Interviewer: A phenylalanine on one of the target's strands lies at the heart of this site, under the binder's helix. The target is a quinol monooxygenase from Hyphomicrobiales: MREAPDIPCIRLAEIEIDPVHRDAYMAALSQEIETALRVEPGVLTLHAVPDRNDPARIVIFEMYANAEAYQAHLVTPHFQTYKAATAHMVRSLKLTELSPSR

The starting design is an 89-residue minibinder: GEKMKLRVSYDEDGVIVELINPDYGKVLRVRATAKGPDEIRLEPEIYPLEGVEPTKELSEEQLEYYALGLELQAKFIFRQYFEDLLKKR

Modelled complex:
Amino acid sequence: MREAPDIPCIRLAEIEIDPVHRDAYMAALSQEIETALRVEPGVLTLHAVPDRNDPARIVIFEMYANAEAYQAHLVTPHFQTYKAATAHMVRSLKLTELSPSR
Amino acid sequence: GEKMKLRVSYDEDGVIVELINPDYGKVLRVRATAKGPDEIRLEPEIYPLEGVEPTKELSEEQLEYYALGLELQAKFIFRQYFEDLLKKR
């Protein structure tokens, strides 16, 4: 069987930005988040929080309707444009998929 | 049908995050409030979406994932605005 069940995809992204590019990165990220929430019904939330003690460290909480919605997000032109435009600004990226502890 | 939507609102003591699930005919809601100086109280609820006939049944596994997502979202938003609430206390 497998149409994916409608299990939400929940991810945490931890991003370290070259400090020289922080403002430009945050502007690009804010625009990408706005676009995704507006045009992708499968994107439930994207919420970016800078680390209070290290403004070049950004945490993004992400929730998608399901795994297929997450995969669709990755191939949108707006996401790919954002990734290409910001690739040189990012020093590291850590992605963690989250699930209930049960 | 209507698309699944997430809403954020605020009341006098906290943050409310709601996920509206038209296919399931439900609203999933988490209210985050201050429980103590470094503690957040999370109050989850589920209630029917008025005027919508459900076309799918919400499984226990789906509910657990939605609850996790909404609780985390509520925590993130509450922490960003928590300083204002602490200054009032």

How do they meet?

Designer: The helix covers target F61 and its neighbours, reaching from the loops around target P8 and P100 to R52. All structures and binding effects here come from computation, not experiment. Each round mutates the parent, the best binder so far.

Interviewer: What do L68→F, Q73→F and F76→K do?

Designer: Binder L68 touches target I10 and L98 through P100, Q73 hydrogen-bonds to target T45, and F76 covers target L12, H47, V49, V59 and F61. Computed binding is about level, so the parent stays. The binder shifts, with K76 forming a salt bridge to target E14 and F73 taking over much of the old ring's patch, perhaps compensating for its loss.

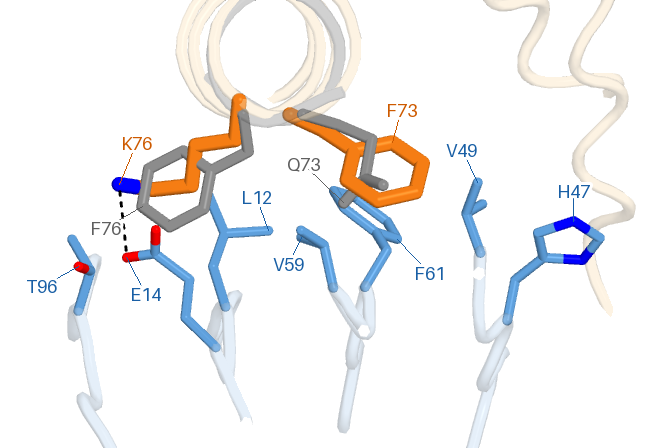
F76→K and Q73→F near target E14, V49 and F61, with the old binder laid onto the new pose, old side chains gray, new ones orange and target residues blue. The close-ups each come from a single predicted structure, whose polar contacts are dashed; some don't hold up in repeat predictions, and the text doesn't count them.

Interviewer: And E60→Q, Y65→A and F76→N?

Designer: Binder E60 has no steady partner, Y65 lies against target I7, P8, S99 and P100, and F76 covers the strands. Computed binding drops sharply, and no reliable pose emerges. Removing both rings probably costs too much nonpolar contact.

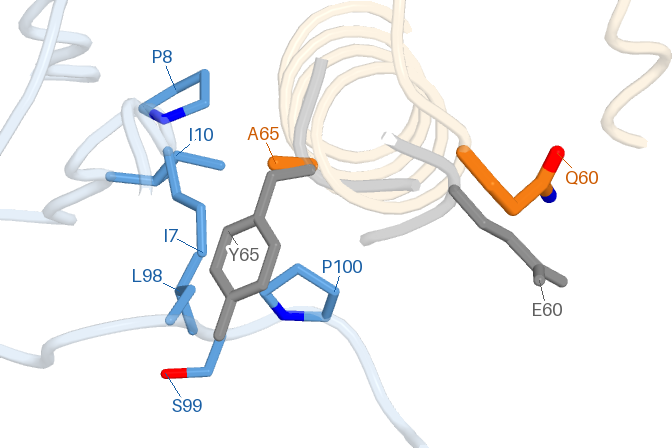
Y65→A and E60→Q, with target I7, P8 and P100.

Interviewer: What about L6→N, G69→L and E83→P?

Designer: Binder L6 grazes target L44 and T45, G69 grazes target I10, F61 and M63, and E83 pairs with target R52. By the model, this variant is far less likely to bind. Its placement is uncertain; proline may disturb the helix, though any of the mutations could contribute.

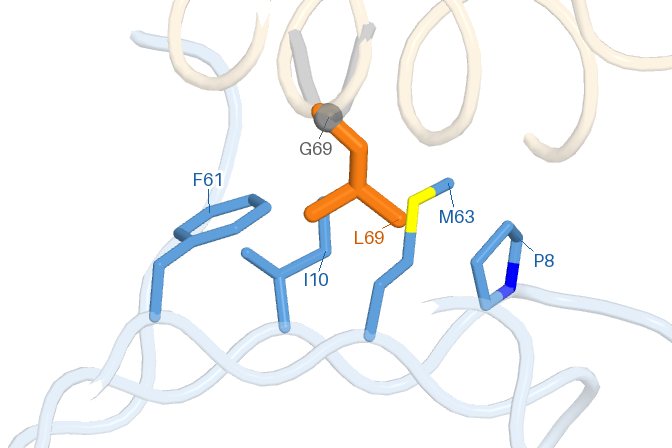
G69→L laid onto the parent's pose, beside target I10, F61 and M63.

Interviewer: Suppose L6→N comes with Q62→N?

Designer: Binder L6 makes only light contact, while Q62 touches target D6 and I7, hydrogen-bonding to the D6 backbone. Computed binding falls steeply, leaving no trustworthy pose. The shorter N62 may miss that backbone, or a polar N6 may unsettle the binder's strand.

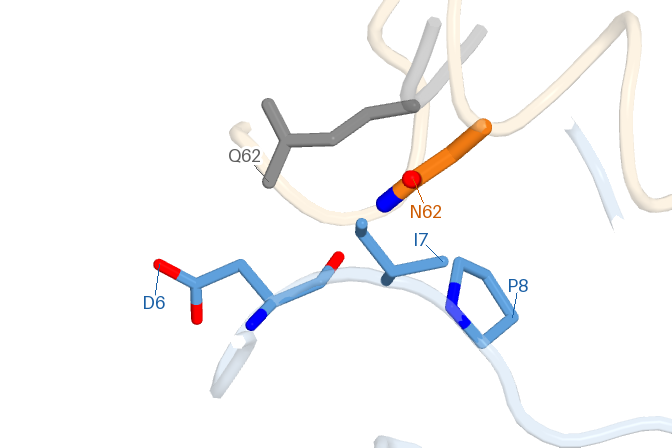
Q62→N beside target D6, I7 and P8.

Interviewer: How do Y65→M and Q80→Y fare?

Designer: Binder Y65 spans target P8 and P100, and Q80 hydrogen-bonds to target H47. The model finds binding much less likely and cannot place the binder confidently. Methionine may be a poor substitute for a flat ring against prolines, but the change at 80 could also matter.

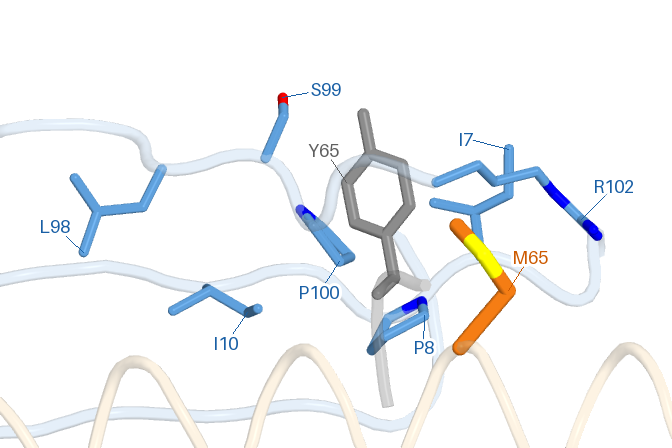
Y65→M among target I7, P8 and P100.

Interviewer: What happens with Y66→I and L68→Y?

Designer: Binder Y66 rests on target P8 and M63, and L68 on target I10 and L98 through P100. Computed binding goes far down. With no dependable pose, I can only suspect that isoleucine, shorter and less suited to helices, cannot replace Y66.

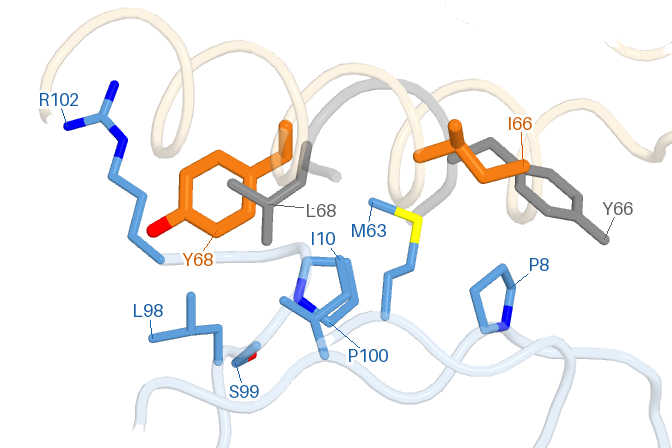
L68→Y and Y66→I, with target P8, M63 and L98.

Interviewer: Take L6→H, L72→A, F76→V and E83→L.

Designer: Binder L6 brushes target T45, L72 and F76 share target F61, and E83 pairs with target R52. Computed binding hardly moves, and the parent is kept. A72 and L83 make little contact, but V76 still meets target V49 and V59, and H6 rests on target T45. Binder D84 picks up the salt bridge, possibly offsetting the losses.

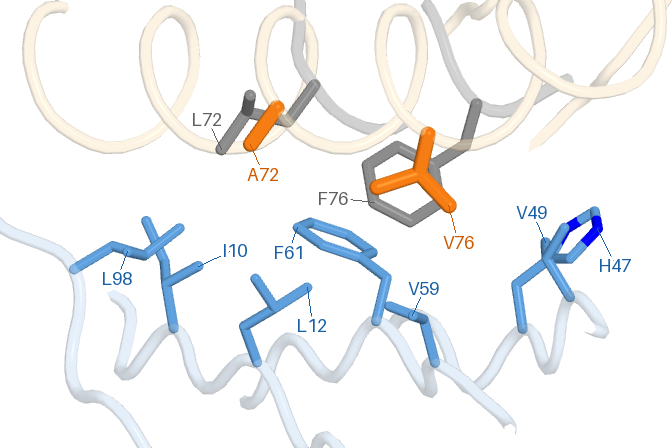
F76→V and L72→A over target V49, V59 and F61.

Interviewer: And E61→D with Q73→H?

Designer: Binder E61 leans on target I7, while Q73 contacts target T45 and F61. Computed binding goes down. H73 hydrogen-bonds to target H47 instead of T45, and the shorter D61 scarcely reaches I7. Either difference could be responsible.

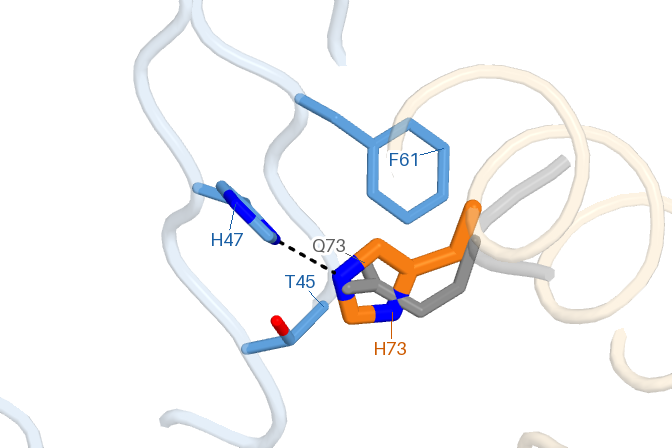
Q73→H beside target T45, H47 and F61.

Interviewer: What comes of K3→W, E61→W and F76→V?

Designer: Binder K3 touches target P41, E61 touches target I7, and F76 covers the patch around target V49. The variant is less likely to bind, by the model. The tryptophans meet target L44 and I7, but V76 only skims the strands. Valine was tolerated earlier, so its effect may depend on the accompanying mutations.

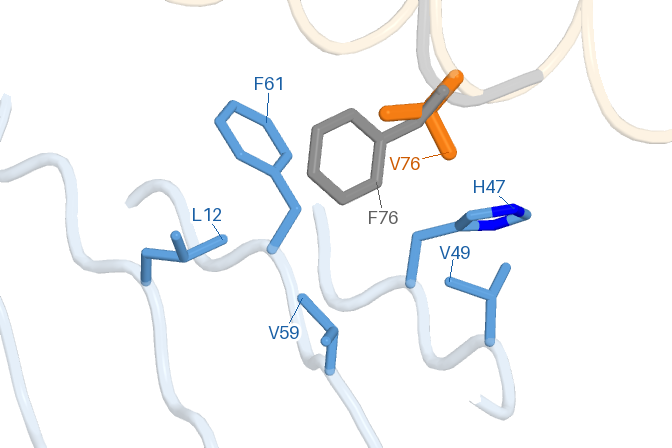
F76→V over target H47, V49 and V59.

Interviewer: How about E61→W, E64→Y, Q73→T and F76→W?

Designer: In that order, the old residues contact target I7, P100, T45 and the V49 patch. There is a large fall in computed binding, with no convincing pose. The bulky rings may crowd the interface, though no single cause can be identified.

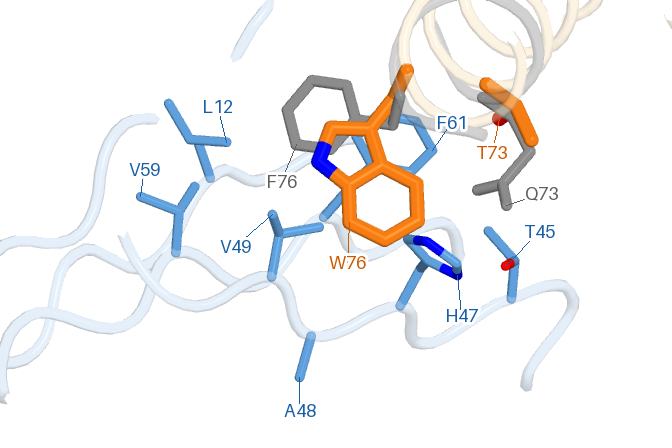
F76→W and Q73→T laid onto the parent's pose, near target T45, V49 and F61.

Interviewer: What do L68→F and I77→N give?

Designer: Binder L68 sits against target I10 and L98 through P100, and I77 just reaches target H47. Computed binding goes up, making this the new parent. Both positions keep their partners, while binder F76 loses target L12 and V59. The new ring may fill its space better, but the contacts don't explain the gain.

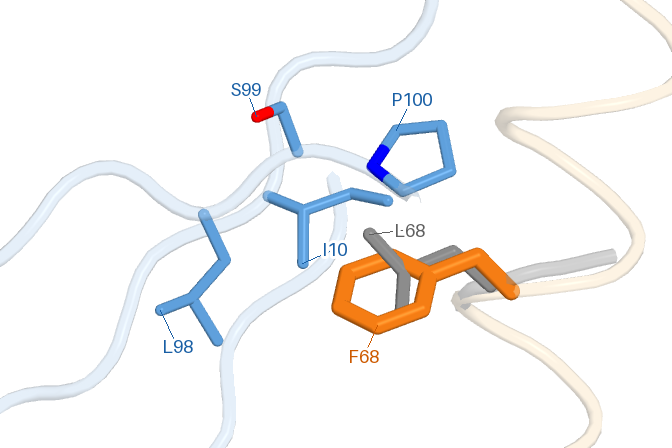
L68→F against target I10, L98, S99 and P100.

Interviewer: From there, Q73→Y and F76→T?

Designer: Binder Q73 now hydrogen-bonds to target T45 and H47, and F76 touches target H47, V49 and F61. Binding becomes far less likely, by the model. Y73 keeps the H47 bond, but binder Q80 loses its own, and T76 has no steady contact. Uncovering the nonpolar patch probably hurts.

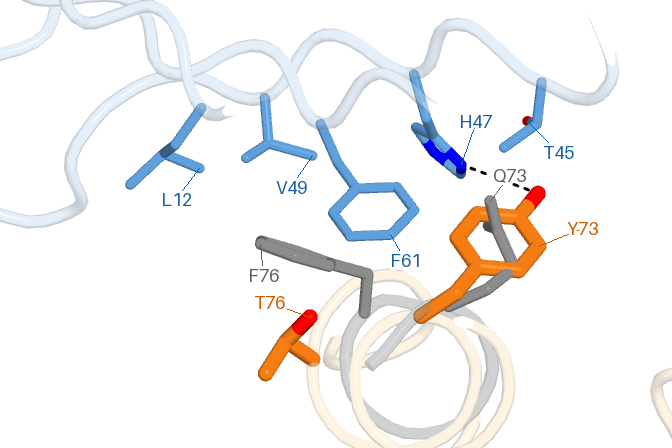
Q73→Y and F76→T, with target H47, V49 and F61.

Interviewer: And F68→S with G69→F?

Designer: Binder F68 covers target I10 and L98 through P100, while G69 hardly meets target I10, F61 and M63. Computed binding plunges. In a shifted pose, F69 presses against the residues glycine only approached, but S68 merely brushes target P100. Losing the ring at 68 may outweigh the added contact.

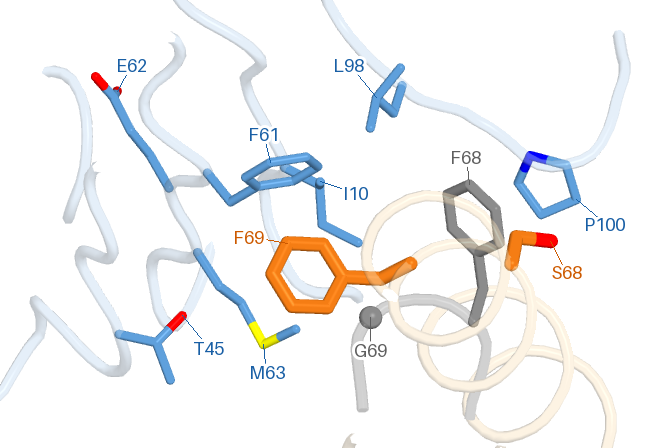
G69→F and F68→S, with target I10, F61, M63 and P100.

Interviewer: What about L19→M and F68→D?

Designer: Binder L19 touches target L44, and F68 lies against target I10 and L98. The model makes this variant much less likely to bind and offers no reliable pose. A charge on that greasy surface is plausibly costly, although M19 isn't tested alone.

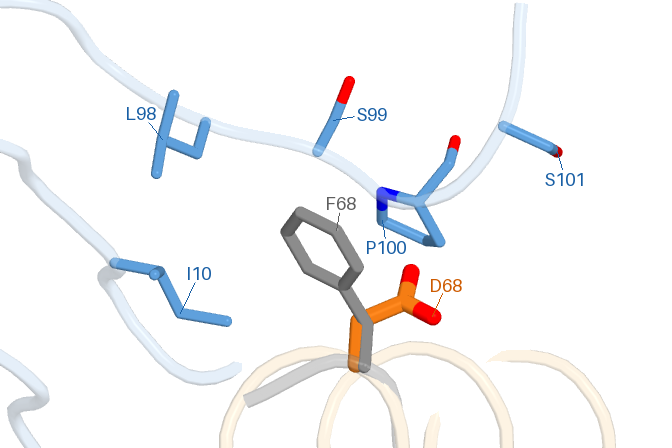
F68→D laid onto the parent's pose, near target I10, L98 and P100.

Interviewer: Then E61→K and F68→Y?

Designer: Binder E61 contacts target I7, and F68 contacts target I10 and L98 through P100. Computed binding is essentially unchanged, so the parent stands. Both replacements keep those partners, suggesting that either ring fits at 68 and that the charge at 61 matters little.

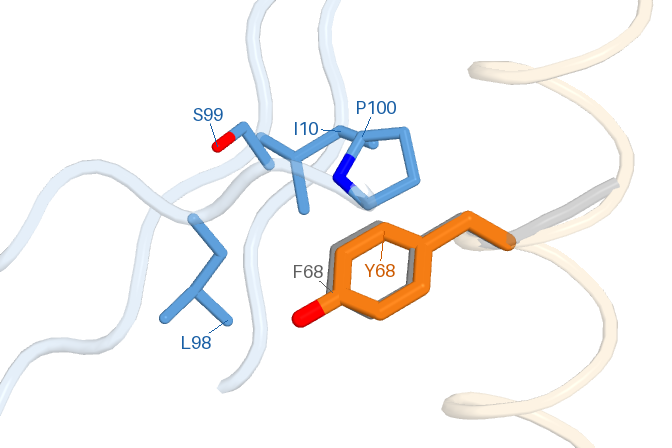
F68→Y against target I10, L98 and P100.

Interviewer: How do G69→F, Q73→M and F76→Y turn out?

Designer: Binder G69 makes only glancing contact, Q73 bonds to target T45 and H47, and F76 touches target H47, V49 and F61. Computed binding rises, and all three are carried forward. F69 spans target I10, T45, F61, E62 and M63, M73 meets target H47 and F61, and Y76 covers target V49, V59 and F61. The pose shifts, and binder K3 hydrogen-bonds to the target backbone. Broader nonpolar coverage, this time with F68 intact, probably helps.

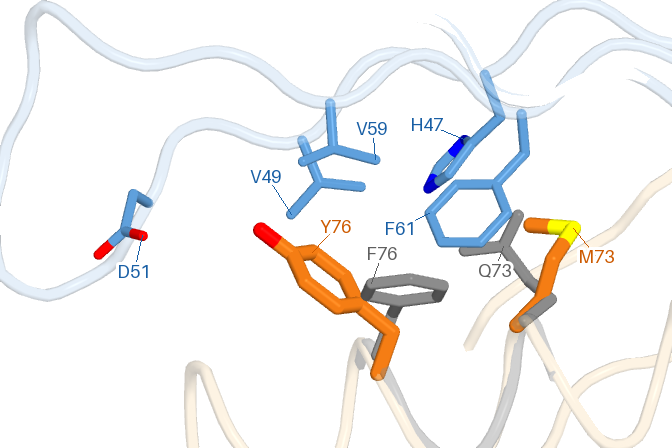
F76→Y and Q73→M near target H47, V49, V59 and F61, with the old binder laid onto the new pose.

Interviewer: What about G14→A, L70→V, M73→F and D84→E?

Designer: Binder G14 and L70 have no steady target partners, M73 touches target H47 and F61, and D84 pairs with target R52. By the model, the variant is more likely to bind, and it becomes the parent. F73 adds target V49, and binder Q80 bonds to the backbone of target P50. A14, V70 and E84 make no lasting contact, so the ring is a plausible cause, though indirect effects remain possible.

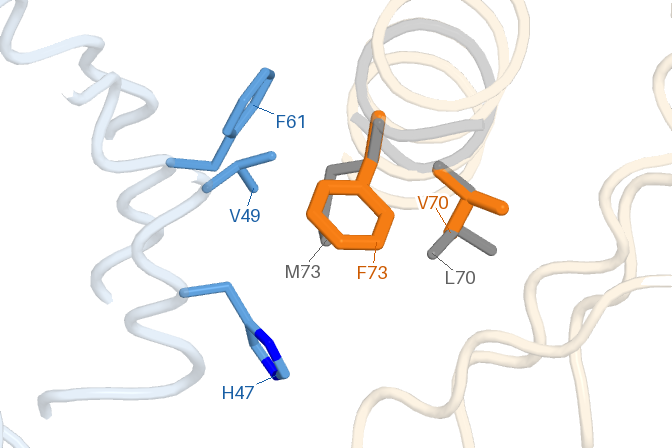
M73→F and L70→V, with target H47, V49 and F61.

Interviewer: Which design is best overall?

Designer: That one, with computed binding far above the start. It carries G14→A, L68→F, G69→F, L70→V, Q73→F, F76→Y, I77→N and D84→E: GEKMKLRVSYDEDAVIVELINPDYGKVLRVRATAKGPDEIRLEPEIYPLEGVEPTKELSEEQLEYYAFFVELFAKYNFRQYFEELLKKR

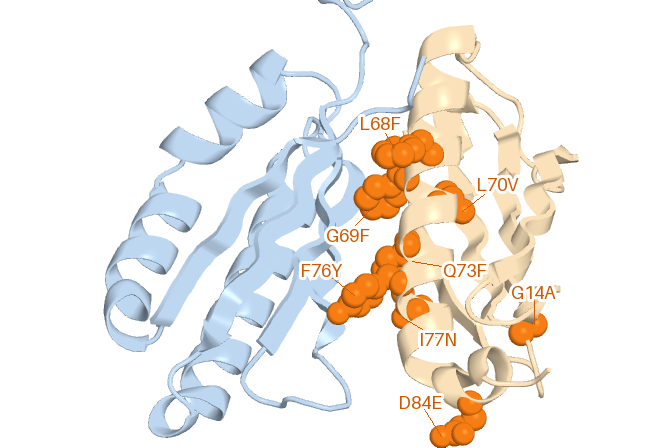
The final complex, with the target pale blue, the binder pale orange and side chains that differ from the start as orange spheres.

Interviewer: So what does this target want from a binder?

Designer: The predictions favor a helix with an aromatic face. Binder F69, F73 and Y76 surround target F61, while phenylalanine or tyrosine at 68 covers target I10 and L98. Binder Y65 and Y66 lie against the proline-bearing loops, and at the edges K3 and Q80 hydrogen-bond to the target backbone.

They disfavor variants that replace Y65 or Y66, put serine or aspartate at 68, or put a small polar residue at 76. Bulk alone isn't enough, since the variants with added tryptophans lose computed binding. Every round combines mutations, so these preferences are inferences about side chains working together.